# A nanobody against tRNA (Mo5U34)-methyltransferase

## The starting design

The starting design is a 125-residue nanobody, modelled against a bacterial tRNA (Mo5U34)-methyltransferase.

Target sequence: MLYHRKSPLDHLSQLKAQLVRGGELVLETLVIDGDINDVLVPADRYAKMKNIYFIPSVAALINWLEKVGFKNVRCVDEAITTLEEQRKTDWLENESLVDFLDPNDHSKTIEGYPAPKRAVILANA

Starting nanobody: QVQLVESGGGSVQAGGSLRLSCAASGQSSSVIVTGWFRQAPGKEREGVAALFLRIERTYYADSVKGRFTVSLDNAKNTVYLQMNSLKPEDTALYYCAAGALGVALILGLELYDYWGQGTQVTVSA

This is the structural model for those sequences.
């Protein structure tokens, strides 16, 4: 998972190197709202998870993929994870999303960070 | 914990059809991708088909495009592989797989965290 990597750009470069020329990457990861310069670095936990190093905005993530040499980089899905979105994509029973959110403000994690968003990025090597 | 159990394998003549089923049980924090892999005798396991649940997007190995269709019945927690126009080269042990989170190659083994034990498909000339 990209947000568990201490060196996310090196990881993306390794993935690119495993693809044939023009091969496609599908990346589904956590993102935050923001511009090209926005990357969240949690002090301890994010949504009760340990070992979360970098959570970029979509724009920052696209920039990272382009910097390591991917082409045709685009976001094809972006959603705040909600109870309705969890049920829509729930092939199996999952943990309740509300256990990771601030009970008084579902736009925030229990630690006070922006609530998780998921993005699906497509790119070609 | 997720458990996957494949069924629907068997013997068929070239040009025939089979539908594989994968029944899923247990819980996962999030499943983003499900798919099918196969392993012919003396060969490495290879990706056949993938379904990304959130974006409802399907991917196929070039060798099966236009002949195989992956789908999901969310109400039954069951993934299907419809295999048409079968060839002797499709003879293999077929595995169902699911991935919870990650960055990986679309049909790469590293995207998938959960695996079934496999169901045999044999296609005679």
């Amino acid at each position: 998972m990209l947000y568990h990597r201490k060196s996310p750009l090196d990881h993306l470069s390794q993935l690119k190197a495993q693809l044939v020329r023009g091969g496609e990457l599908v990346l589904e990861t956590l993102v935050i709202d923001g511009d090209i310069n926005d990357v969240l670095v949690p002090a301890d936990r994010y949504a009760k998870m340990k070992n979360i190093y970098f959570i970029p905005s979509v724009a920052a993530l696209i920039n990272w993929l382009e910097k390591v040499g991917f082409k045709n980089v685009r976001c094809v899905d972006e959603a705040i994870t909600t109870l309705e979105e969890q049920r829509k994509t729930d092939w199996l029973e999952n943990e309740s999303l509300v256990d990771f959110l601030d009970p008084n403000d579902h736009s925030k994690t229990i630690e006070g960070y922006p609530a998780p968003k998921r993005a699906v990025i497509l790119a070609n090597a | 914990q997720v458990q996957l159990v494949e069924s629907g394998g068997g013997s068929v003549q070239a040009g025939g059809s089979l539908r594989l089923s994968c029944a899923a049980s247990g819980q996962s924090s999030s499943v983003i991708v499900t798919g099918w892999f196969r392993q012919a005798p003396g060969k490495e396991r290879e990706g056949v088909a993938a379904l990304f649940l959130r974006i409802e997007r399907t991917y196929y190995a070039d060798s099966v495009k236009g002949r195989f269709t992956v789908s999901l019945d969310n109400a039954k927690n069951t993934v299907y592989l419809q295999m048409n126009s079968l060839k002797p080269e499709d003879t293999a042990l077929y595995y169902c797989a699911a991935g919870a989170l990650g960055v990986a190659l679309i049909l790469g083994l590293e995207l998938y965290d959960y695996w079934g034990q496999g169901t045999q498909v044999t296609v005679s000339a």

Numbering runs sequentially along each chain, with no antibody scheme. All structures and binding outcomes here are predicted, and none is measured.

The nanobody's CDR1 and nearby framework surround Trp91, on a target loop. CDR2 lies across the target's strands, where binder Arg54 forms salt bridges with Glu28 and Glu85. CDR3 sets Val103 and Leu105 against a leucine-rich target patch that includes Leu15 and Leu19.

Each trial modifies the parent sequence, the best design up to that point.

## CDR1, CDR2 and the target's strands

Trial 1. Carrying Ser29Phe/Phe52His, the binder is predicted to bind less well than the parent sequence. In the parent, CDR1's Ser29 only brushes target Asn94 and Glu95, while CDR2's Phe52 rests on target Val26. The variant has no reliable placement, and this trial alone cannot separate the two substitutions.

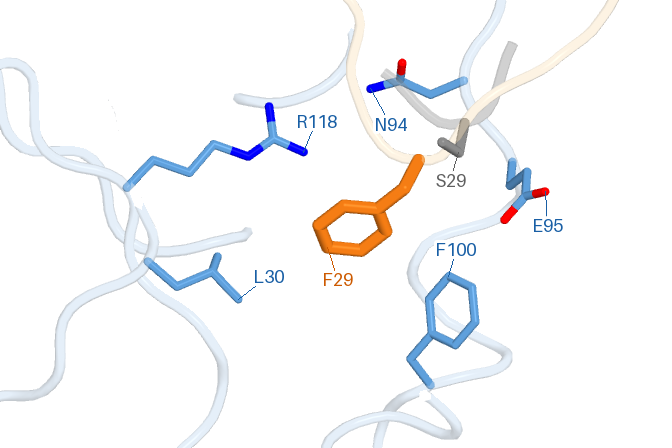
Ser29Phe near target Asn94 and Glu95, with the old side chain gray, the new one orange and target residues blue. The close-ups each come from a single predicted structure, whose polar contacts are dashed; the discussion ignores those that don't recur across predictions.

Trial 2. If Ser28Arg/Arg54Gln were made, binding would probably be compromised. Binder Ser28 hardly meets the target, whereas Arg54 pairs with target Glu28 and Glu85 and lies against Asp77. The variant's binding mode is uncertain. Removing a positive charge from this acidic cluster is a plausible cause, though Arg28 may contribute.

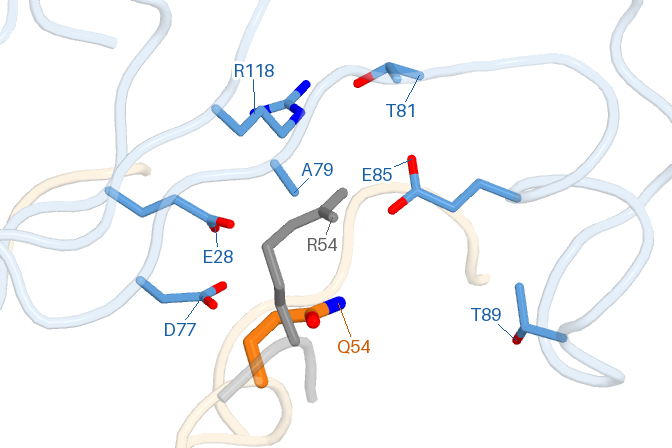
Arg54Gln with target Glu28, Asp77, Glu85 and Arg118.

Trial 3 evaluates Phe52His alone, and the result is a predicted looser binder than the parent sequence. Again no dependable complex emerges. Histidine is smaller and more polar than phenylalanine, so it probably covers target Val26 poorly. This substitution could by itself account for trial 1.

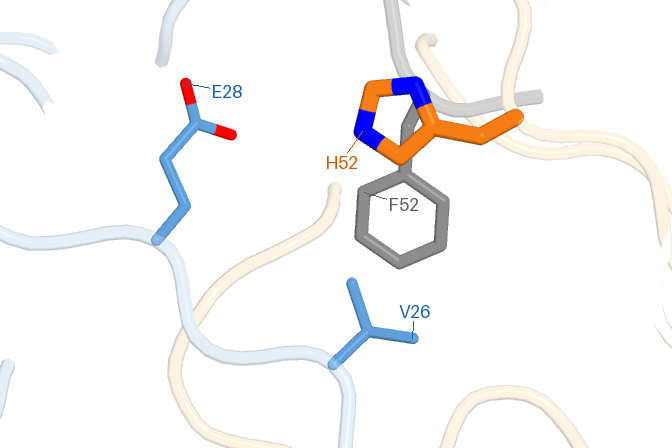
Phe52His beside target Val26 and Glu28.

Trial 4. With Ile32Val/Tyr59Arg/Ile106Glu, predicted binding is about unchanged, so the parent stays. In CDR1, Val32 keeps isoleucine's contact with target Glu28. In CDR2, Arg59 gives up tyrosine's contact with target Val26 and only grazes Glu24. In CDR3, Glu106 leaves target Glu24 and Val26 for Leu19. These positions may be tolerant, or their effects may cancel.

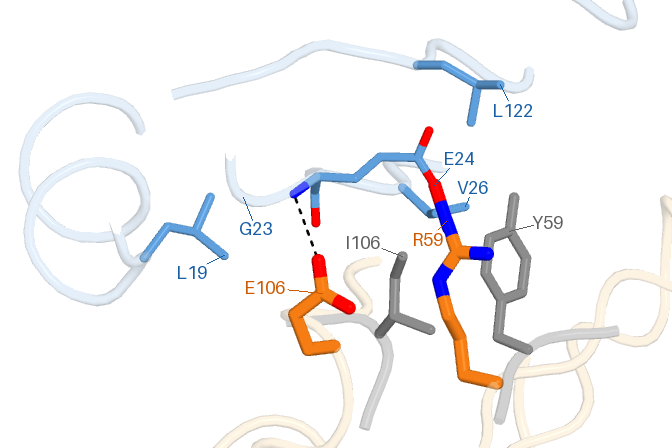
Ile106Glu and Tyr59Arg around target Leu19, Glu24 and Val26.

## CDR3 and the leucine patch

Trial 5. Gly102Lys would probably weaken binding. The CDR3 glycine lies in slight contact with target Met1, Leu27 and Glu28, and with lysine the complex cannot be modelled with confidence. There may be no room for a long side chain, or the loop may need glycine's backbone freedom.

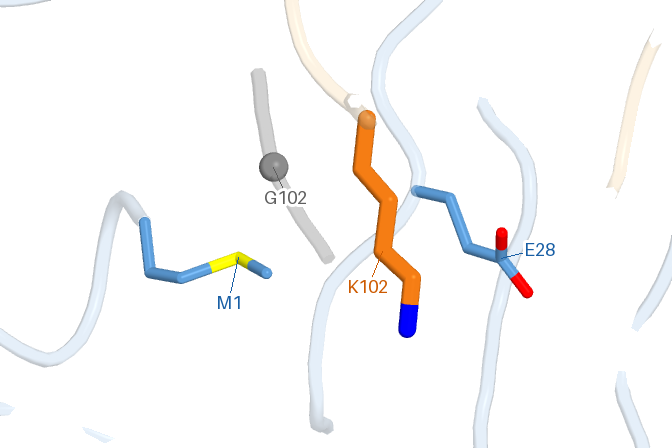
Gly102Lys next to target Met1 and Glu28.

Trial 6 tests Ala100Thr/Val103Ile, which gives a predicted tighter binder and becomes the parent sequence. Ala100 has no steady contact, while Thr100 just reaches target Met1. Ile103 keeps valine's contacts with target Leu2, Leu15 and Leu27 but loses Leu25, and binder Leu101 gains a backbone hydrogen bond with Met1. The larger side chain may fill the patch better, although neither substitution is isolated.

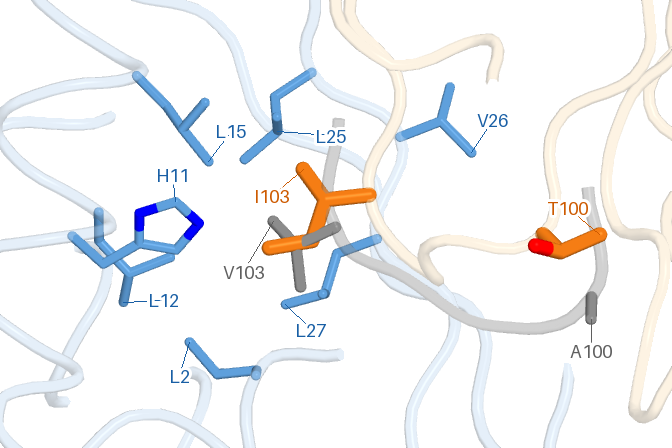
Val103Ile and Ala100Thr with target Leu2, Leu15, Leu25 and Leu27.

## Around target Glu28 and the acidic residues

Trial 7. Carrying Ile32Lys, the binder is predicted to bind about as well as the parent, which is retained. Lysine keeps the contact with target Glu28 and adds a salt bridge to it. Meanwhile binder Ile106 gains a backbone hydrogen bond with target Glu24, Leu101 loses its bond with target Met1, and Ile103 leaves target Leu2. A new salt bridge does not guarantee a net gain.

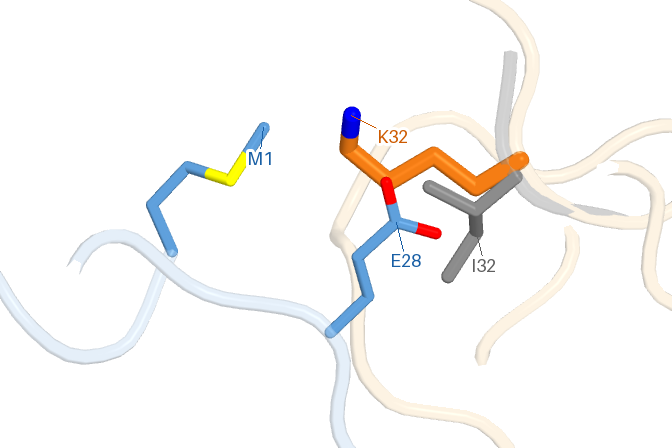
Ile32Lys beside target Met1 and Glu28.

Trial 8. If Phe52Tyr/Leu105Val were made, binding would probably suffer. The parent's Phe52 covers target Val26 and its Leu105 reaches target Gln18 and Leu19, but the variant finds no convincing fit. An added hydroxyl in CDR2 or a shortened side chain in CDR3 could be responsible.

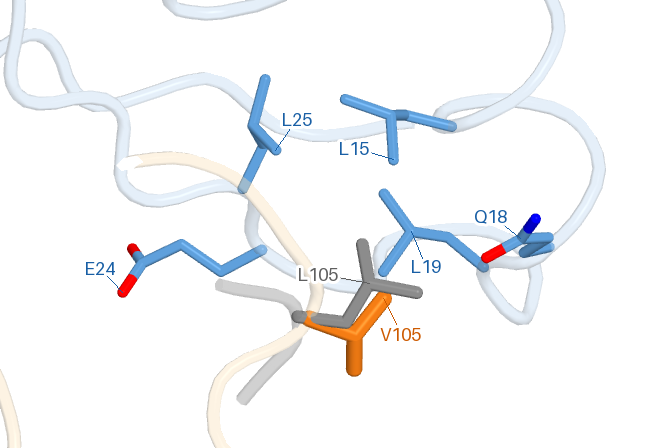
Leu105Val near target Leu15, Gln18 and Leu19.

Trial 9 evaluates Ser29Phe/Ile32Lys/Ile106Glu, and this predicted far tighter binder becomes the parent sequence. Lys32 now forms salt bridges with both target Glu28 and Asp90, despite the nearby positive charge of Arg118, while binder Arg54 loses its bridge to Glu28. Glu106 trades isoleucine's contact with target Val26 for one with Gly23 and hydrogen-bonds to the backbone of Glu24. Phe29, like serine, only skims the target loop. Binder Phe52 also gains contacts with target Glu28 and Val120.

Since Ile32Lys alone makes little difference, the gain needs at least one of its companions, perhaps to let the lysine reach both acids.

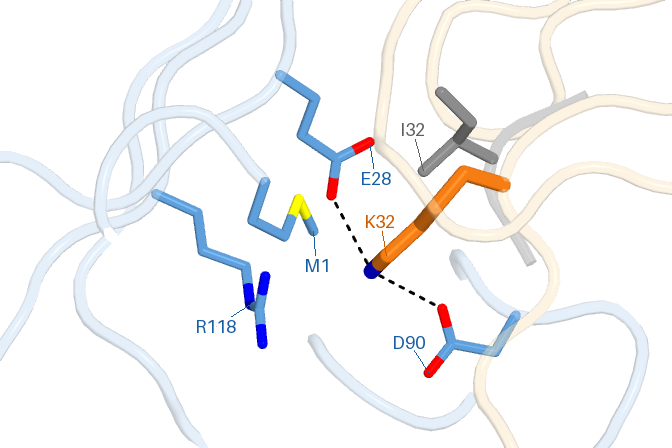
Ile32Lys with target Met1, Glu28, Asp90 and Arg118.

Trial 10. Bearing Lys32Tyr/Arg54His/Leu105Ile, the binder is greatly impaired in predicted binding. Tyr32 loses both of lysine's salt bridges. His54 hydrogen-bonds to target Glu28 but lacks the bridges that Arg54 now makes to target Asp77 and Glu85. Ile105 keeps target Gln18 and Leu19 and loses Leu15. Stripping two positive charges from an acidic surface is a likely explanation.

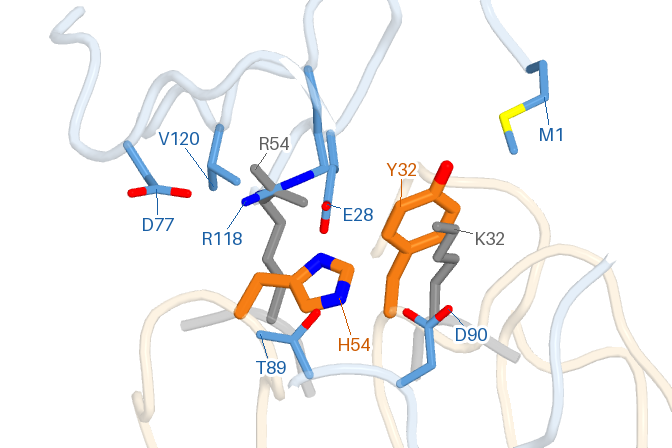
Arg54His and Lys32Tyr among target Glu28, Asp77, Asp90 and Arg118.

Trial 11. Lys32Tyr alone would probably compromise binding severely. Tyrosine still touches target Met1 and Glu28 and adds a hydrogen bond to Arg118, and binder Arg54 regains its bridge to Glu28. Apparently none of this replaces lysine's pairing with target Glu28 and Asp90, though the ring's bulk may also matter. Because this substitution suffices for a large loss, trial 10 says little about its two companions.

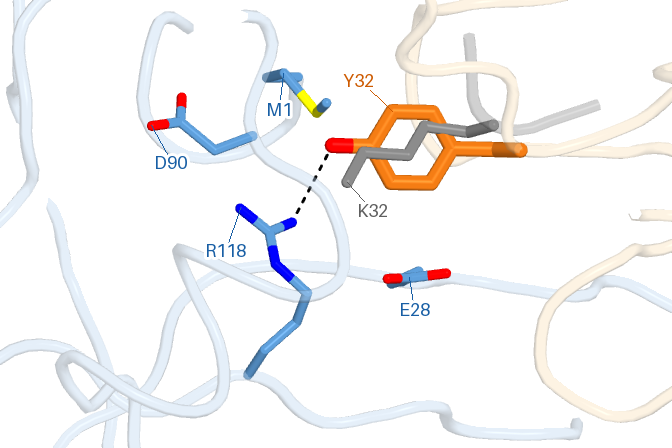
Lys32Tyr with target Met1, Glu28, Asp90 and Arg118.

## The Trp91 loop and the Glu24–Glu28 strand

Trial 12 tests Phe29Ile/Arg57Gly, a predicted far looser binder than the parent. Phe29 has only glancing contacts, whereas CDR2's Arg57 forms a salt bridge with target Glu24 and leans on Leu122. The variant has no trustworthy pose. Glycine removes the whole side chain and can loosen the loop, making it the likelier culprit, although it is not tested alone.

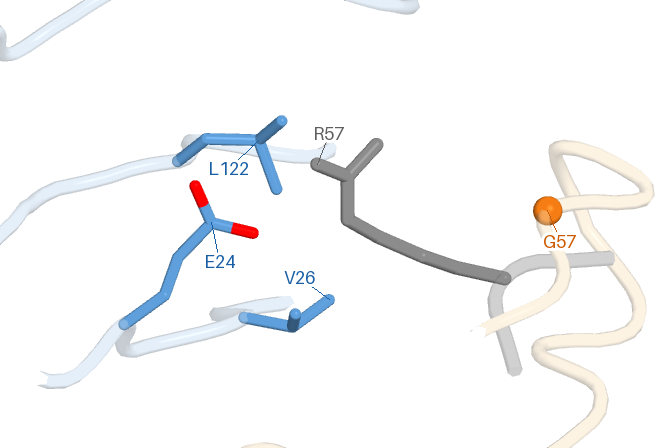
Arg57Gly near target Glu24, Val26 and Leu122.

Trial 13. Carrying Phe29Thr, the binder is essentially unchanged in predicted binding, and Phe29 stays. Phenylalanine brushes target Leu92, Glu93 and Asn94, and threonine brushes only Leu92. Binder Val31 gains a backbone hydrogen bond with target Trp91, while Lys32 loses touch with target Met1. The aromatic ring appears dispensable, which strengthens the suspicion of Arg57Gly in trial 12.

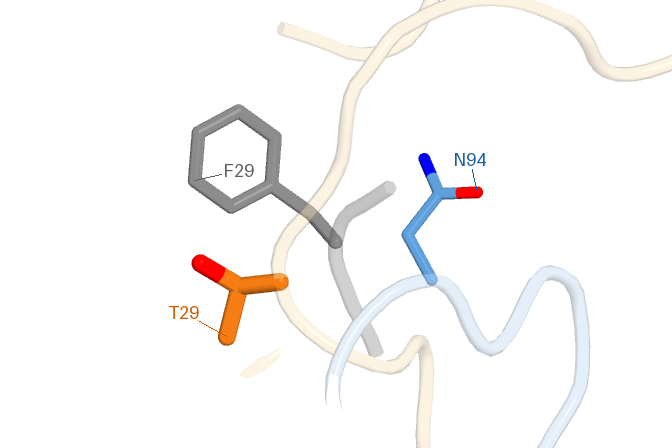
Phe29Thr beside target Asn94.

Trial 14. If Val31Lys/Ile103His were made, binding would probably be much weaker. In the parent, Val31 sits against target Trp91 and Leu92, and Ile103 against target Leu15 and Leu27. The variant cannot be placed reliably. Each substitution brings a charged or polar group to a hydrophobic contact, so either could cause the loss.

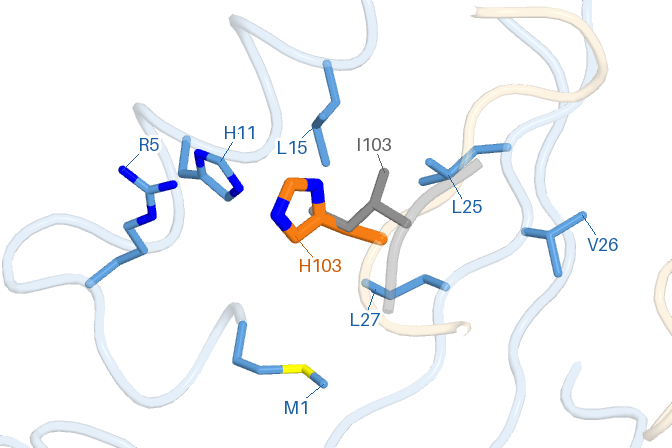
Ile103His among target His11, Leu15, Leu25 and Leu27.

Trial 15 evaluates Ala104Leu, which yields a predicted tighter binder and becomes the parent sequence. Both alanine and leucine at this CDR3 position form a backbone hydrogen bond with target Val26 and contact that residue. Leucine may bury more of the valine, but no new contact explains the gain. Indeed, binder Val31 loses target Leu92, and binder Thr34 loses target Trp91.

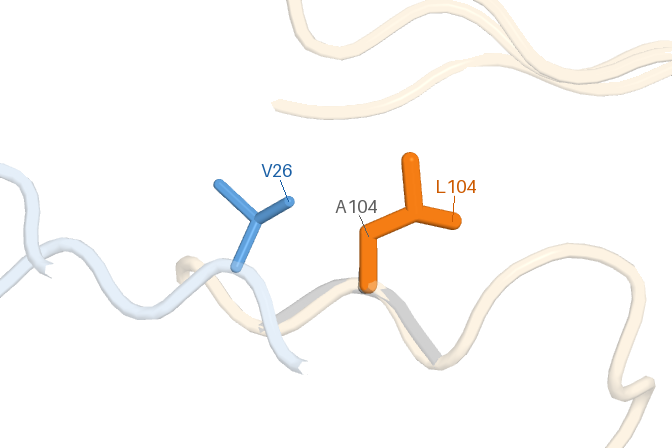
Ala104Leu beside target Val26.

Trial 16. With Val31Ile, predicted binding stays about level, and the parent is kept. Isoleucine meets target Trp91 as valine does, binder Thr34 regains its contact with that tryptophan, and binder Gly26 adds a backbone hydrogen bond to target Asn94. Either branched hydrophobic residue seems adequate.

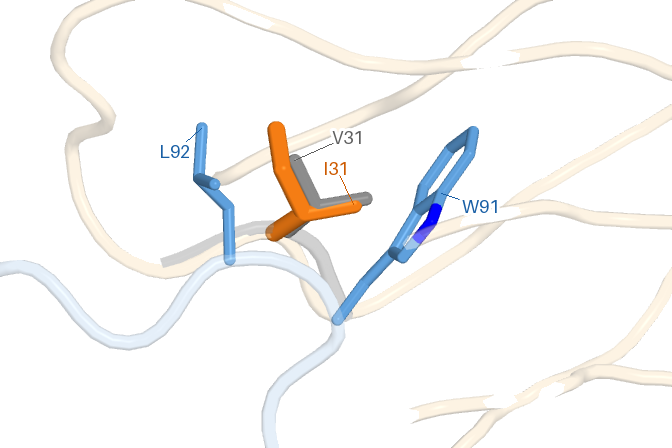
Val31Ile with target Trp91 and Leu92.

Trial 17. Phe29Leu/Tyr59Arg/Ile103Val would probably compromise binding. Leu29 gains a backbone hydrogen bond with target Glu93, and Val103 still touches target Leu15. Arg59 replaces tyrosine's hydrogen bond to target Glu24 with a salt bridge but loses contact with Val26. Binder Glu106 also loses its bond to the Glu24 backbone. Disturbance along this strand may explain the decline, or valine may fill the leucine patch less well. Tyr59Arg also appears in the neutral trial 4, so any cost it carries may depend on its neighbours.

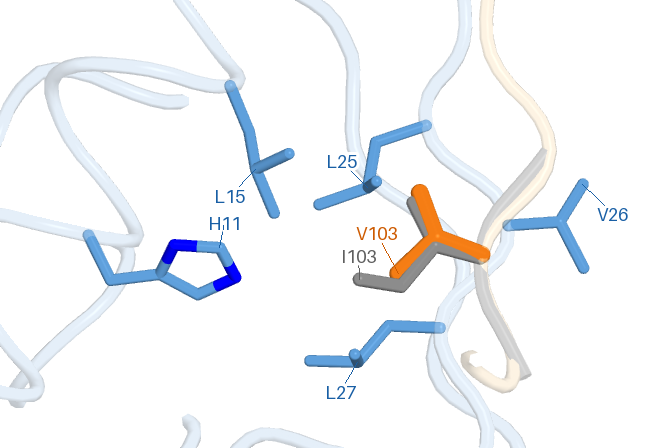
Ile103Val among target Leu15, Leu25 and Leu27.

Trial 18 tests Ser28Pro/Phe29Leu, and the result is predicted to bind about as tightly as the parent, which stays. Both binder positions remain marginal, with Pro28 just touching target Glu93 and Leu29 just touching Trp91. This tolerance suggests that Phe29Leu is not the main cause of the loss in trial 17.

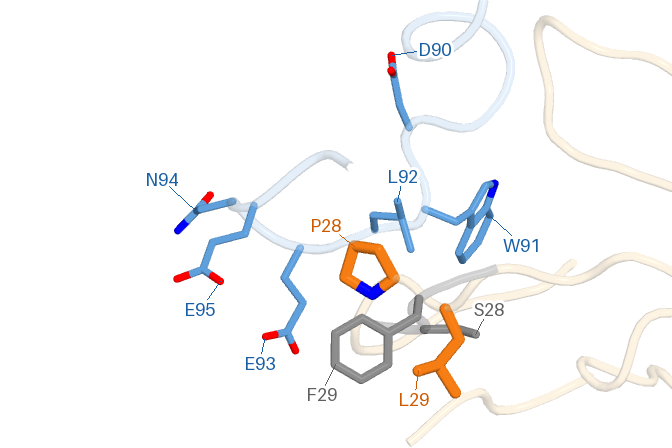
Phe29Leu and Ser28Pro along the target loop from Asp90 to Glu95.

## The complex as a whole

The best design comes from trial 15 and carries Ser29Phe/Ile32Lys/Ala100Thr/Val103Ile/Ala104Leu/Ile106Glu. It is predicted to bind far better than the starting nanobody, and its interface is modelled with confidence.

Final nanobody: QVQLVESGGGSVQAGGSLRLSCAASGQSFSVKVTGWFRQAPGKEREGVAALFLRIERTYYADSVKGRFTVSLDNAKNTVYLQMNSLKPEDTALYYCAAGTLGILLELGLELYDYWGQGTQVTVSA

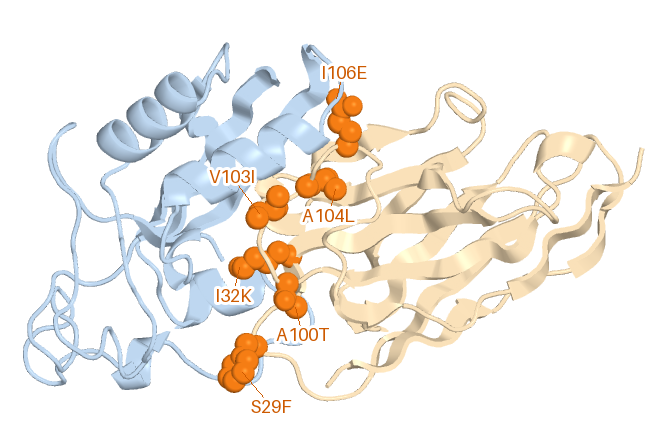
The whole final complex, with the target pale blue, the binder pale orange and side chains that differ from the start shown as orange spheres.

## What this target wants from a binder

The predictions favor positive side chains facing the target's acids: Lys32 toward Glu28 and Asp90, Arg54 toward Asp77 and Glu85, and Arg57 toward Glu24. Lysine's value is tested directly but depends on context, while the arginines' value is inferred from combined substitutions.

They also favor hydrophobic cover, with binder Phe52 and Leu104 over target Val26, and Ile103 and Leu105 at the leucine patch. Valine or isoleucine suits binder position 31, which helps the framework enclose target Trp91. CDR3 follows the target strand through backbone hydrogen bonds from Gly102 and Leu104, while Glu106 and CDR2's Tyr59 hydrogen-bond to target Glu24. Binder positions 28 and 29 appear comparatively permissive.

The substitutions most clearly disfavored are histidine at binder position 52, lysine at 102, and tyrosine in place of Lys32. Less directly, the predictions argue against removing either CDR2 arginine or putting polar groups at binder positions 31 and 103.